An arginine projects from one helix of the target, a bacterial DUF1844 domain-containing protein, where the light chain of the starting antibody Fv meets it with both an aromatic ring and a carboxylate. No experimental measurements are involved: all structures and binding effects are computational predictions.

Target sequence: MPDATTPSGENGKSARPSLHISFCSFLISLGRAAMEHIGDPEKPGPPREPELAQQTIELIAILQEKTQGNLDDEESRLIESLLYELRTRMDQKAGLSEG

Starting Fv: VH: EVQLQQSGPELVKPGASVKMSCKASGYKFTNYYIHWVKQKPGQGLEWIGYINPKNGNTKYNEKFKGKATLTSDKSSSTAYMELSSLTSEDSAVYYCARTPGWAYWGQGTLVTVSA VL: DIVMTQSPATLSVTPGDRVSLSCRASQSVSLFLHWYRQKSHESPRLLIKYADTLDSGIPSRFSGSGSGSDFTLSINSVEPEDVGVYYCQNDLSSKPTFGSGTKLEIK

In silico complex, binder last:
């Protein structure tokens, strides 16, 4: 075997690395869904699914509110920066609709 | 097609300044930020800062405050970077890149600081 | 500052090999992680955006995985044109940072 490394995983498992479930990984999965709804920032035009994007961003904001005072520093930085990044990209994509 | 065309190479003496350009085409210039990135020969990539062409707002990596000045001209769709008080540590290729997305980069401007 | 640590520093392979390149962030960058290939004397080329999405025109032999702070770029069958230095980059917050790179060489 010239290469023992298997980047796509092993037989009997999915082709992805070990999944770690945490509050951070949950937030990232929501962020990924929001980015799917926003669509490709390099393409002109409005967000792909603007209502779903907004709903997902709002869900993350609700999670931030409901977890106030109960997050460690890393969780707090992540949720704050994730919301900032998603809102910024949503606004940017909406501005590209004229394009 | 989207393009970022950078100005040609510069050979300059220590203590001088140099101003390079990044001309954008194929899209609405004011809808995207322009970032600048430094790469010393044989080394990695180092972020310098960005400019928002819509309003002229900038943000700099603290390391480059006082060294780099970013400006833009909406009428020519051109972003500029000026490097001041040049030393041999400033010898590098300097790239511009468009964000969000990071898919479009200029070809780079080589700056050589030589006594 | 978020430090992006790449390993290995250099990888020497034979065409057709399956390879994986590692990138670790000192703090979570969630999904805001990009991968680039830079060929000699060229500007960086975006390969993978947002950890796992191929940029337009990038061959399907490239793939990305991971999230948070631990990311992998995979090439399932290396071709001679893949020679270059691979960089990861965090695109989170106001200070993008790049990894030190992994140099891919053909034996």
């Amino acid at each position: 075997m010239p290469d023992a490394t298997t980047p796509s995983g092993e037989n009997g498992k999915s082709a992805r690395p070990s999944l770690h479930i945490s509050f951070c990984s949950f937030l990232i999965s929501l962020g990924r869904a929001a980015m799917e709804h926003i669509g490709d920032p390099e393409k002109p035009g409005p967000p792909r699914e603007p209502e779903l994007a907004q709903q997902t961003i709002e869900l993350i904001a609700i999670l931030q509110e409901k977890t106030q005072g109960n997050l460690d520093d890393e969780e707090s930085r992540l949720i704050e920066s994730l919301l900032y990044e998603l809102r910024t990209r949503m606004d940017q994509k909406a501005g590209l609709s004229e394009g | 097609e989207v393009q970022l065309q950078q100005s040609g190479p510069e050979l300059v003496k220590p203590g001088a300044s140099v101003k390079m350009s990044c001309k954008a085409s194929g899209y609405k210039f004011t809808n995207y930020y322009i970032h600048w990135v430094k790469q010393k020969p044989g080394q990695g990539l180092e972020w310098i800062g960005y400019i928002n062409p819509k309003n002229g707002n900038t943000k700099y990596n603290e390391k480059f405050k006082g060294k780099a000045t970013l400006t833009s001209d909406k009428s020519s769709s051109t972003a500029y970077m000026e490097l001041s008080s040049l030393t041999s540590e400033d010898s590098a290729v300097y790239y511009c890149a468009r964000t969000p997305g990071w898919a479009y980069w200029g070809q780079g401007t080589l700056v050589t600081v030589s006594a | 500052d978020i430090v992006m640590t790449q390993s290995p520093a250099t990888l020497s392979v034979t065409p057709g090999d399956r390879v994986s390149l590692s990138c670790r962030a000192s703090q979570s960058v969630s999904l805001f992680l990009h991968w680039y290939r830079q060929k000699s004397h060229e500007s960086p080329r975006l390969l993978i955006k947002y950890a796992d999405t191929l940029d337009s025109g990038i061959p399907s032999r490239f793939s990305g995985s991971g999230s948070g702070s631990d990311f992998t770029l995979s090439i399932n069958s290396v071709e001679p044109e893949d020679v270059g230095v691979y960089y990861c980059q965090n695109d989170l917050s106001s200070k993008p940072t790049f990894g030190s790179g992994t140099k891919l060489e053909i034996k």

Numbering is sequential along each chain, not by an antibody scheme. That arginine, target Arg89, belongs to a helical surface that includes Arg32, Met35, Leu82 and Glu85. The heavy chain reaches target Leu96 and, in a charged loop, target Glu42. Each variant is built on the template, the best design so far.

## Light-chain Phe32→Asp

Of the two, the template and the light-chain Phe32→Asp variant, the template is predicted to be by far the better binder. The CDR-L1 ring lies against target Met35, Leu82, Glu85 and Arg89, whereas the variant cannot be placed reliably. Aspartate probably fails to cover the nonpolar side chains and brings a like charge near target Glu85.

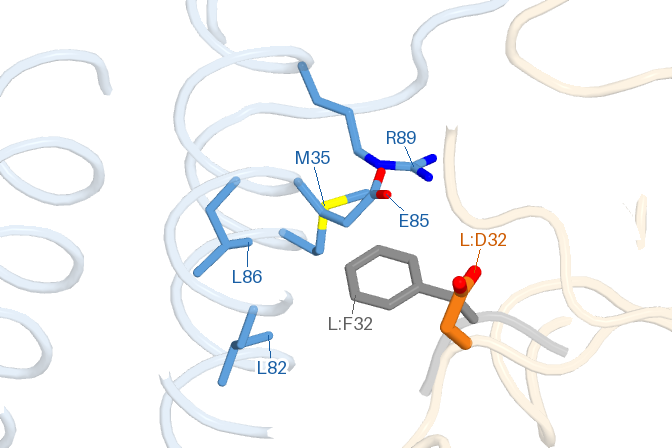
Light-chain Phe32→Asp laid onto the template's pose near target Met35, Leu82, Glu85 and Arg89, with the old side chain gray, the new one orange and target residues blue. Only one of the repeated predictions is pictured each time, with dashes for its possible hydrogen bonds; some don't hold up in repeat predictions, and the text doesn't count them.

## Light-chain Asp91→Thr

Light-chain Asp91→Thr, compared with the template, is predicted to reduce affinity sharply. In CDR-L3, the aspartate holds target Arg89 through a salt bridge and a backbone hydrogen bond. With threonine, no dependable binding arrangement emerges, which suggests that a neutral hydroxyl cannot stand in for the charge.

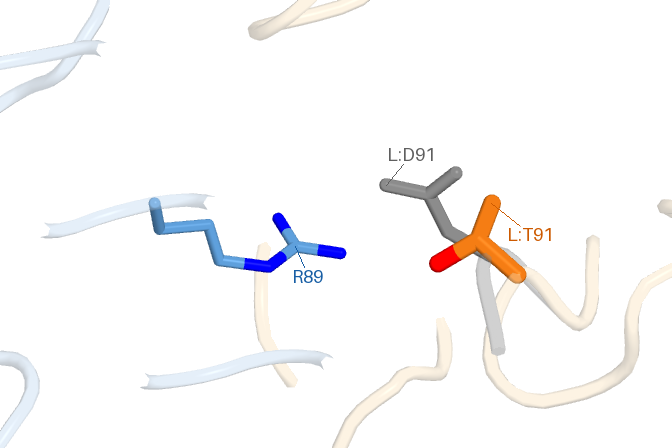
Light-chain Asp91→Thr laid onto the template's pose beside target Arg89.

## Heavy-chain Arg98→Gln

With the template as the baseline, heavy-chain Arg98→Gln greatly lowers predicted affinity. This CDR-H3 arginine forms a salt bridge with target Glu42. Glutamine is polar but shorter and uncharged, and the variant's position on the target becomes uncertain, plausibly because that ion pair is gone.

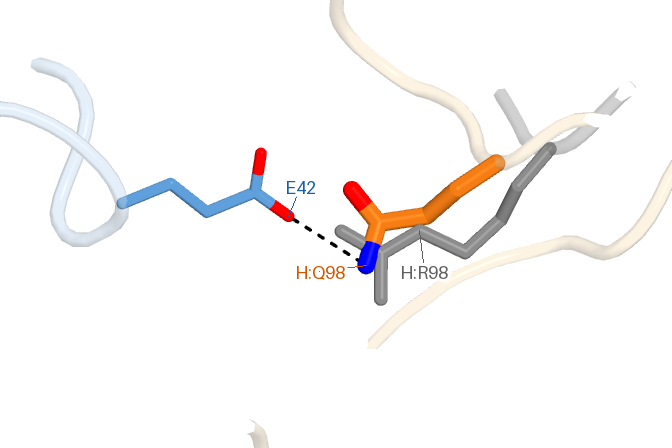
Heavy-chain Arg98→Gln beside target Glu42.

## Heavy-chain Tyr32→Trp

In CDR-H1, heavy-chain Tyr32→Trp strengthens predicted binding. Tyrosine rests against target Leu96, while tryptophan, in a shifted pose, meets target Pro41 and Lys93. Heavy-chain Val2 also gains contact with target Glu42, and light-chain Ser56 with target Pro44.

The broad indole suits a proline ring and the hydrocarbon stem of a lysine, though the benefit may owe as much to the repositioning. This variant becomes the template.

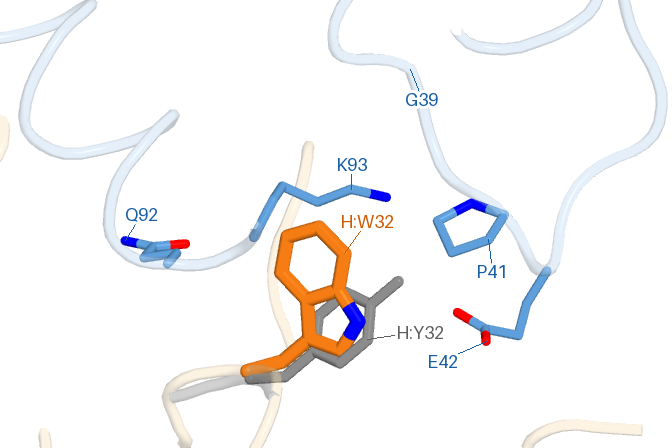
Heavy-chain Tyr32→Trp near target Pro41, Glu42 and Lys93, with the old binder laid onto the new pose.

## Heavy-chain Thr99→Tyr

For binding to the target, heavy-chain Thr99→Tyr is predicted to be strongly detrimental. The CDR-H3 threonine only grazes target Gln92, and the tyrosine variant finds no convincing placement. So slight a contact does not explain the loss; the ring may crowd the interface or distort CDR-H3.

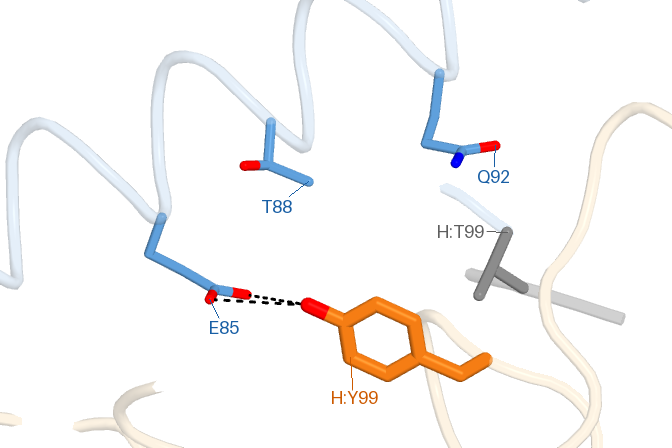
Heavy-chain Thr99→Tyr near target Glu85, Thr88 and Gln92.

## Light-chain Leu92→Phe

Between the template and the light-chain Leu92→Phe variant, the prediction heavily favors the template. The CDR-L3 leucine sits against target Glu85, but with phenylalanine the complex cannot be modelled with confidence. Both side chains are hydrophobic, so the difficulty may lie in the ring's size and flat shape.

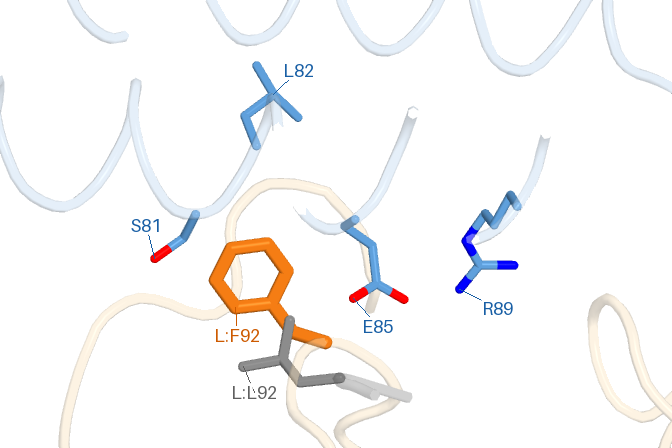
Light-chain Leu92→Phe near target Ser81, Leu82, Glu85 and Arg89.

## Light-chain Ser93→His

Light-chain Ser93→His is expected to preserve roughly the template's affinity. Histidine keeps this CDR-L3 position's hydrogen bonding to target Glu85, including the backbone bond, and adds contact with target Thr88 and Arg89. Heavy-chain Trp32 also gains a hydrogen bond to target Glu42.

The additions bring no clear advantage, perhaps because serine already supplies what matters here. The template keeps serine.

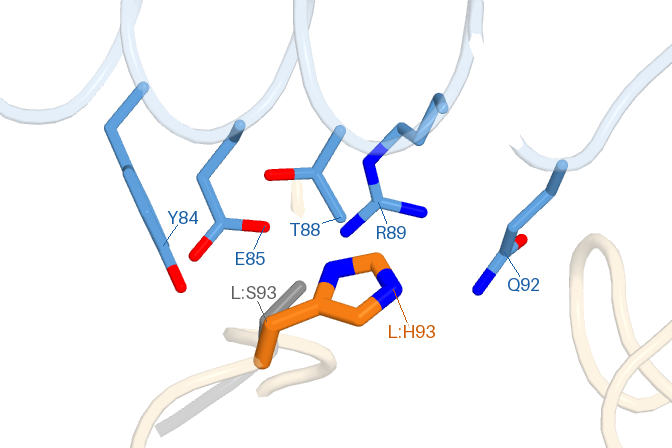
Light-chain Ser93→His near target Glu85, Thr88 and Arg89.

## Heavy-chain Arg98→Leu

Measured against the template by prediction, heavy-chain Arg98→Leu lowers affinity steeply. In the current template the arginine pairs with target Asp40 as well as Glu42, whereas leucine makes no lasting contact. The pose moves, heavy-chain Val2 and Tyr27 leave target Glu42, and heavy-chain Trp32 leaves target Lys93.

Heavy-chain Ala103 now touches target Glu42 and light-chain Tyr50 hydrogen-bonds to target Arg89, but light-chain Asp55 comes close to the like charge of target Glu42. Together with the glutamine result, this suggests that the acidic loop needs a positive partner here.

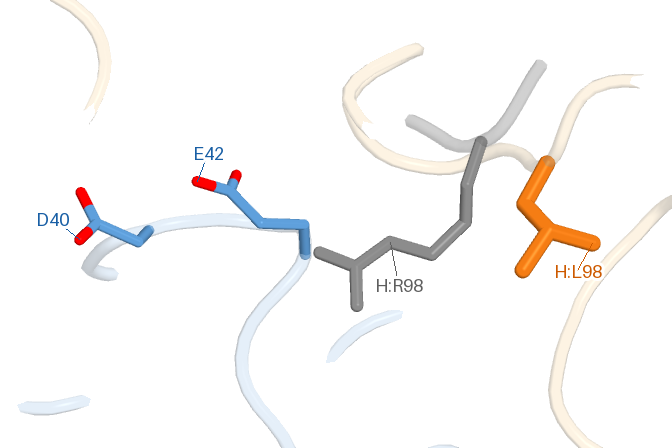
Heavy-chain Arg98→Leu beside target Asp40 and Glu42.

## Heavy-chain Pro100→Arg

In CDR-H3, heavy-chain Pro100→Arg markedly weakens predicted binding. Proline nestles against target Asp40. The arginine does not pair with that acid: it hydrogen-bonds to target Gln92 and presses against the like-charged target Arg89.

As the pose shifts, heavy-chain Val2 and Tyr27 lose target Glu42, and heavy-chain Trp32 trades target Pro41 for Lys43. Repulsion and the loss of proline's backbone constraint may both contribute.

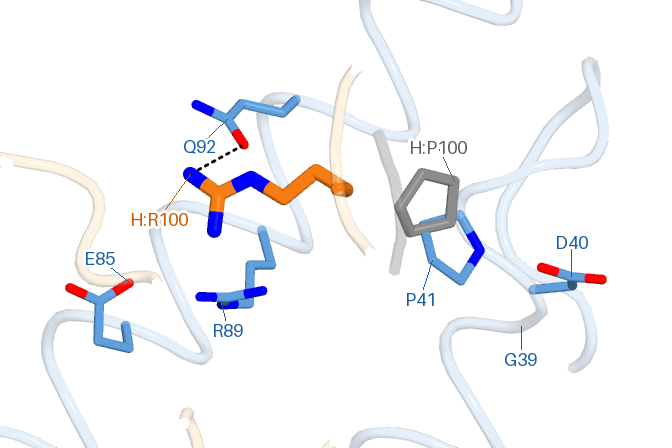
Heavy-chain Pro100→Arg near target Asp40, Arg89 and Gln92.

## Light-chain Leu92→Arg

For target binding, light-chain Leu92→Arg is computed to be highly detrimental. Arginine retains leucine's contact with target Glu85 and extends to target Ser81, but forms no salt bridge. The contacts alone do not account for the drop. Since phenylalanine also fares badly, the position may favor a compact aliphatic side chain over larger ones.

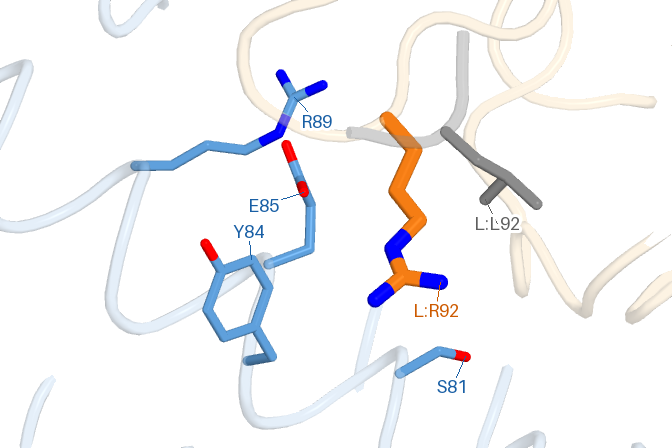
Light-chain Leu92→Arg near target Ser81, Tyr84, Glu85 and Arg89.

## Light-chain Asp55→Gln

Of the template and the light-chain Asp55→Gln variant, the modelled better binder is the template, by a wide margin. This CDR-L2 aspartate forms a salt bridge with target Lys43, and the glutamine variant has no trustworthy pose. The basic part of the target loop apparently needs an opposite charge too.

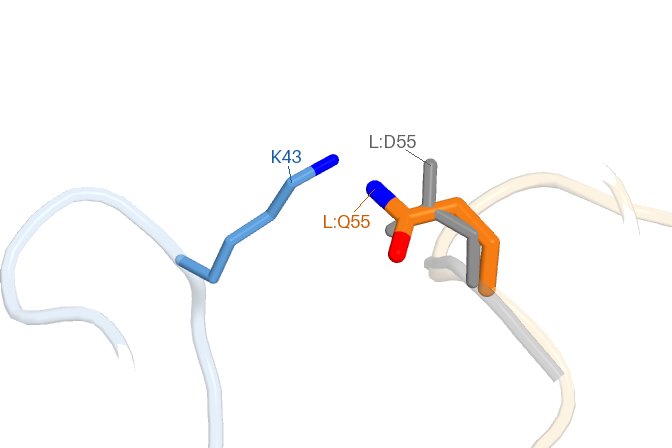
Light-chain Asp55→Gln laid onto the template's pose beside target Lys43.

## Light-chain Leu31→Val

Light-chain Leu31→Val, relative to the template, is predicted to reduce affinity severely. The CDR-L1 leucine fits against target Gly31 and Arg32, while the valine variant's placement is unresolved. Glycine leaves a hollow on a helix surface, which the shorter valine may be unable to fill.

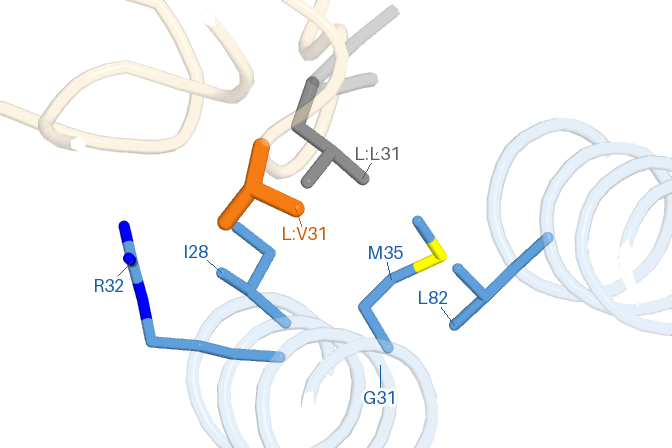
Light-chain Leu31→Val near target Gly31, Arg32 and Met35.

## Heavy-chain Tyr27→Ser

Taking the template as the baseline, heavy-chain Tyr27→Ser lowers computed affinity. Both side chains touch target Glu42 from CDR-H1, so the contact itself survives. Serine offers much less surface, however, and may support the CDR less well than a ring does.

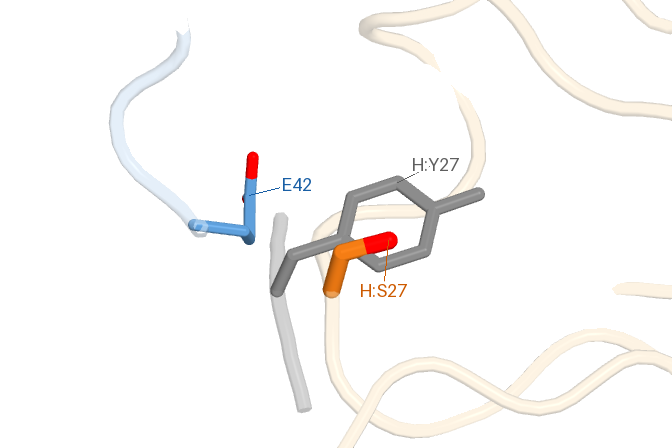
Heavy-chain Tyr27→Ser beside target Glu42.

## Heavy-chain Tyr27→Leu

At the same CDR-H1 position, heavy-chain Tyr27→Leu weakens predicted binding. Leucine also stays against target Glu42. Heavy-chain Trp32 gains packing and a hydrogen bond with that glutamate, and light-chain Asp52 gains packing against target Arg32, but light-chain Ser56 loses target Pro44.

These exchanges give no clear explanation. Since neither a small polar nor an aliphatic replacement matches tyrosine, its aromatic ring may be what counts.

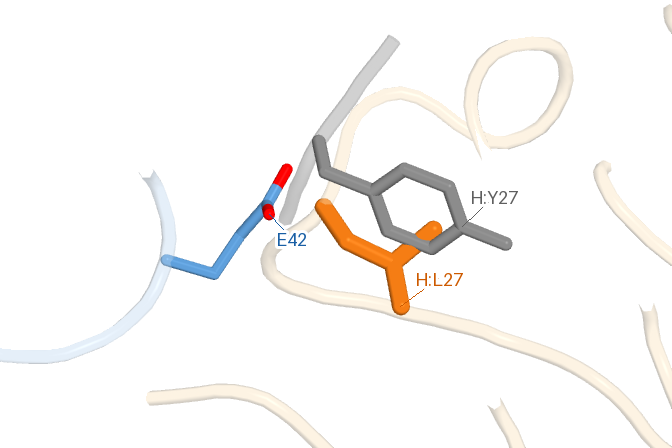
Heavy-chain Tyr27→Leu beside target Glu42.

## Heavy-chain Tyr104→Trp

For binding to the target, heavy-chain Tyr104→Trp is predicted to be beneficial. At the end of CDR-H3, tyrosine lies against target Lys43. Tryptophan keeps that contact, extends over target Glu42 and hydrogen-bonds to target Asp40, while light-chain Asp52 gains packing against target Arg32.

Indole offers a wide face and a hydrogen-bond donor, a combination that likely suits this loop. The substitution is carried forward.

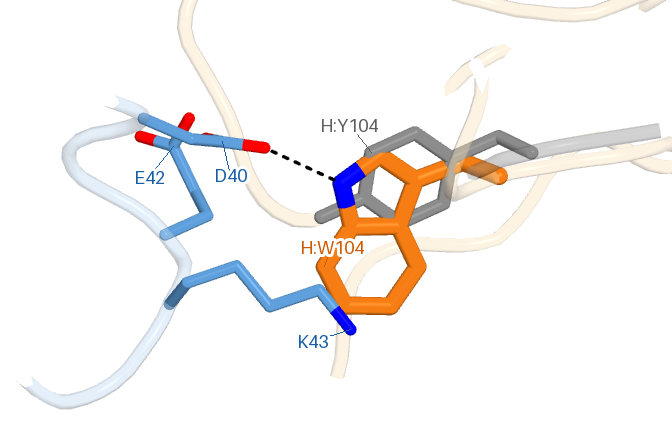
Heavy-chain Tyr104→Trp near target Asp40, Glu42 and Lys43.

## The resulting design

The best design combines heavy-chain Tyr32→Trp and Tyr104→Trp with an unchanged light chain. It is predicted to bind better than the starting Fv, and its modelled interface is moderately confident.

Final Fv: VH: EVQLQQSGPELVKPGASVKMSCKASGYKFTNWYIHWVKQKPGQGLEWIGYINPKNGNTKYNEKFKGKATLTSDKSSSTAYMELSSLTSEDSAVYYCARTPGWAWWGQGTLVTVSA VL: DIVMTQSPATLSVTPGDRVSLSCRASQSVSLFLHWYRQKSHESPRLLIKYADTLDSGIPSRFSGSGSGSDFTLSINSVEPEDVGVYYCQNDLSSKPTFGSGTKLEIK

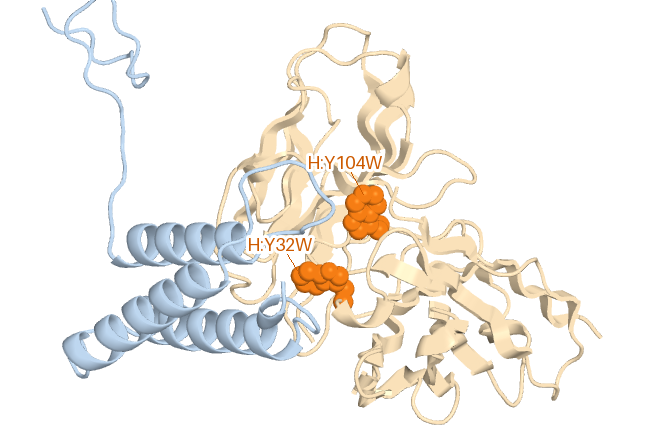
The final complex, with the target pale blue, the binder pale orange and the side chains that differ from the start as orange spheres.

## What the target favors

On the target's helices, the predictions favor an acid at light-chain 91 for target Arg89, an aromatic ring at light-chain 32 over target Met35 and Leu82, and leucines at light-chain 31 and 92. Light-chain 93 accepts serine or histidine as a hydrogen-bond partner for target Glu85.

At the target loop from Asp40 to Pro44, they favor opposite charges backed by aromatics. Heavy-chain Arg98 pairs with target Asp40 and Glu42, and light-chain Asp55 with target Lys43. Tryptophans at heavy-chain 32 and 104 and tyrosine at heavy-chain 27 supply the broad surfaces. Heavy-chain Lys28 and Lys54 also pair with target Glu98 in the final model, but remain untested.

The predictions argue against neutralizing the tested salt bridges, shrinking light-chain Leu31 or heavy-chain Tyr27, enlarging light-chain Leu92 or heavy-chain Thr99, and replacing heavy-chain Pro100 with a positive charge near target Arg89.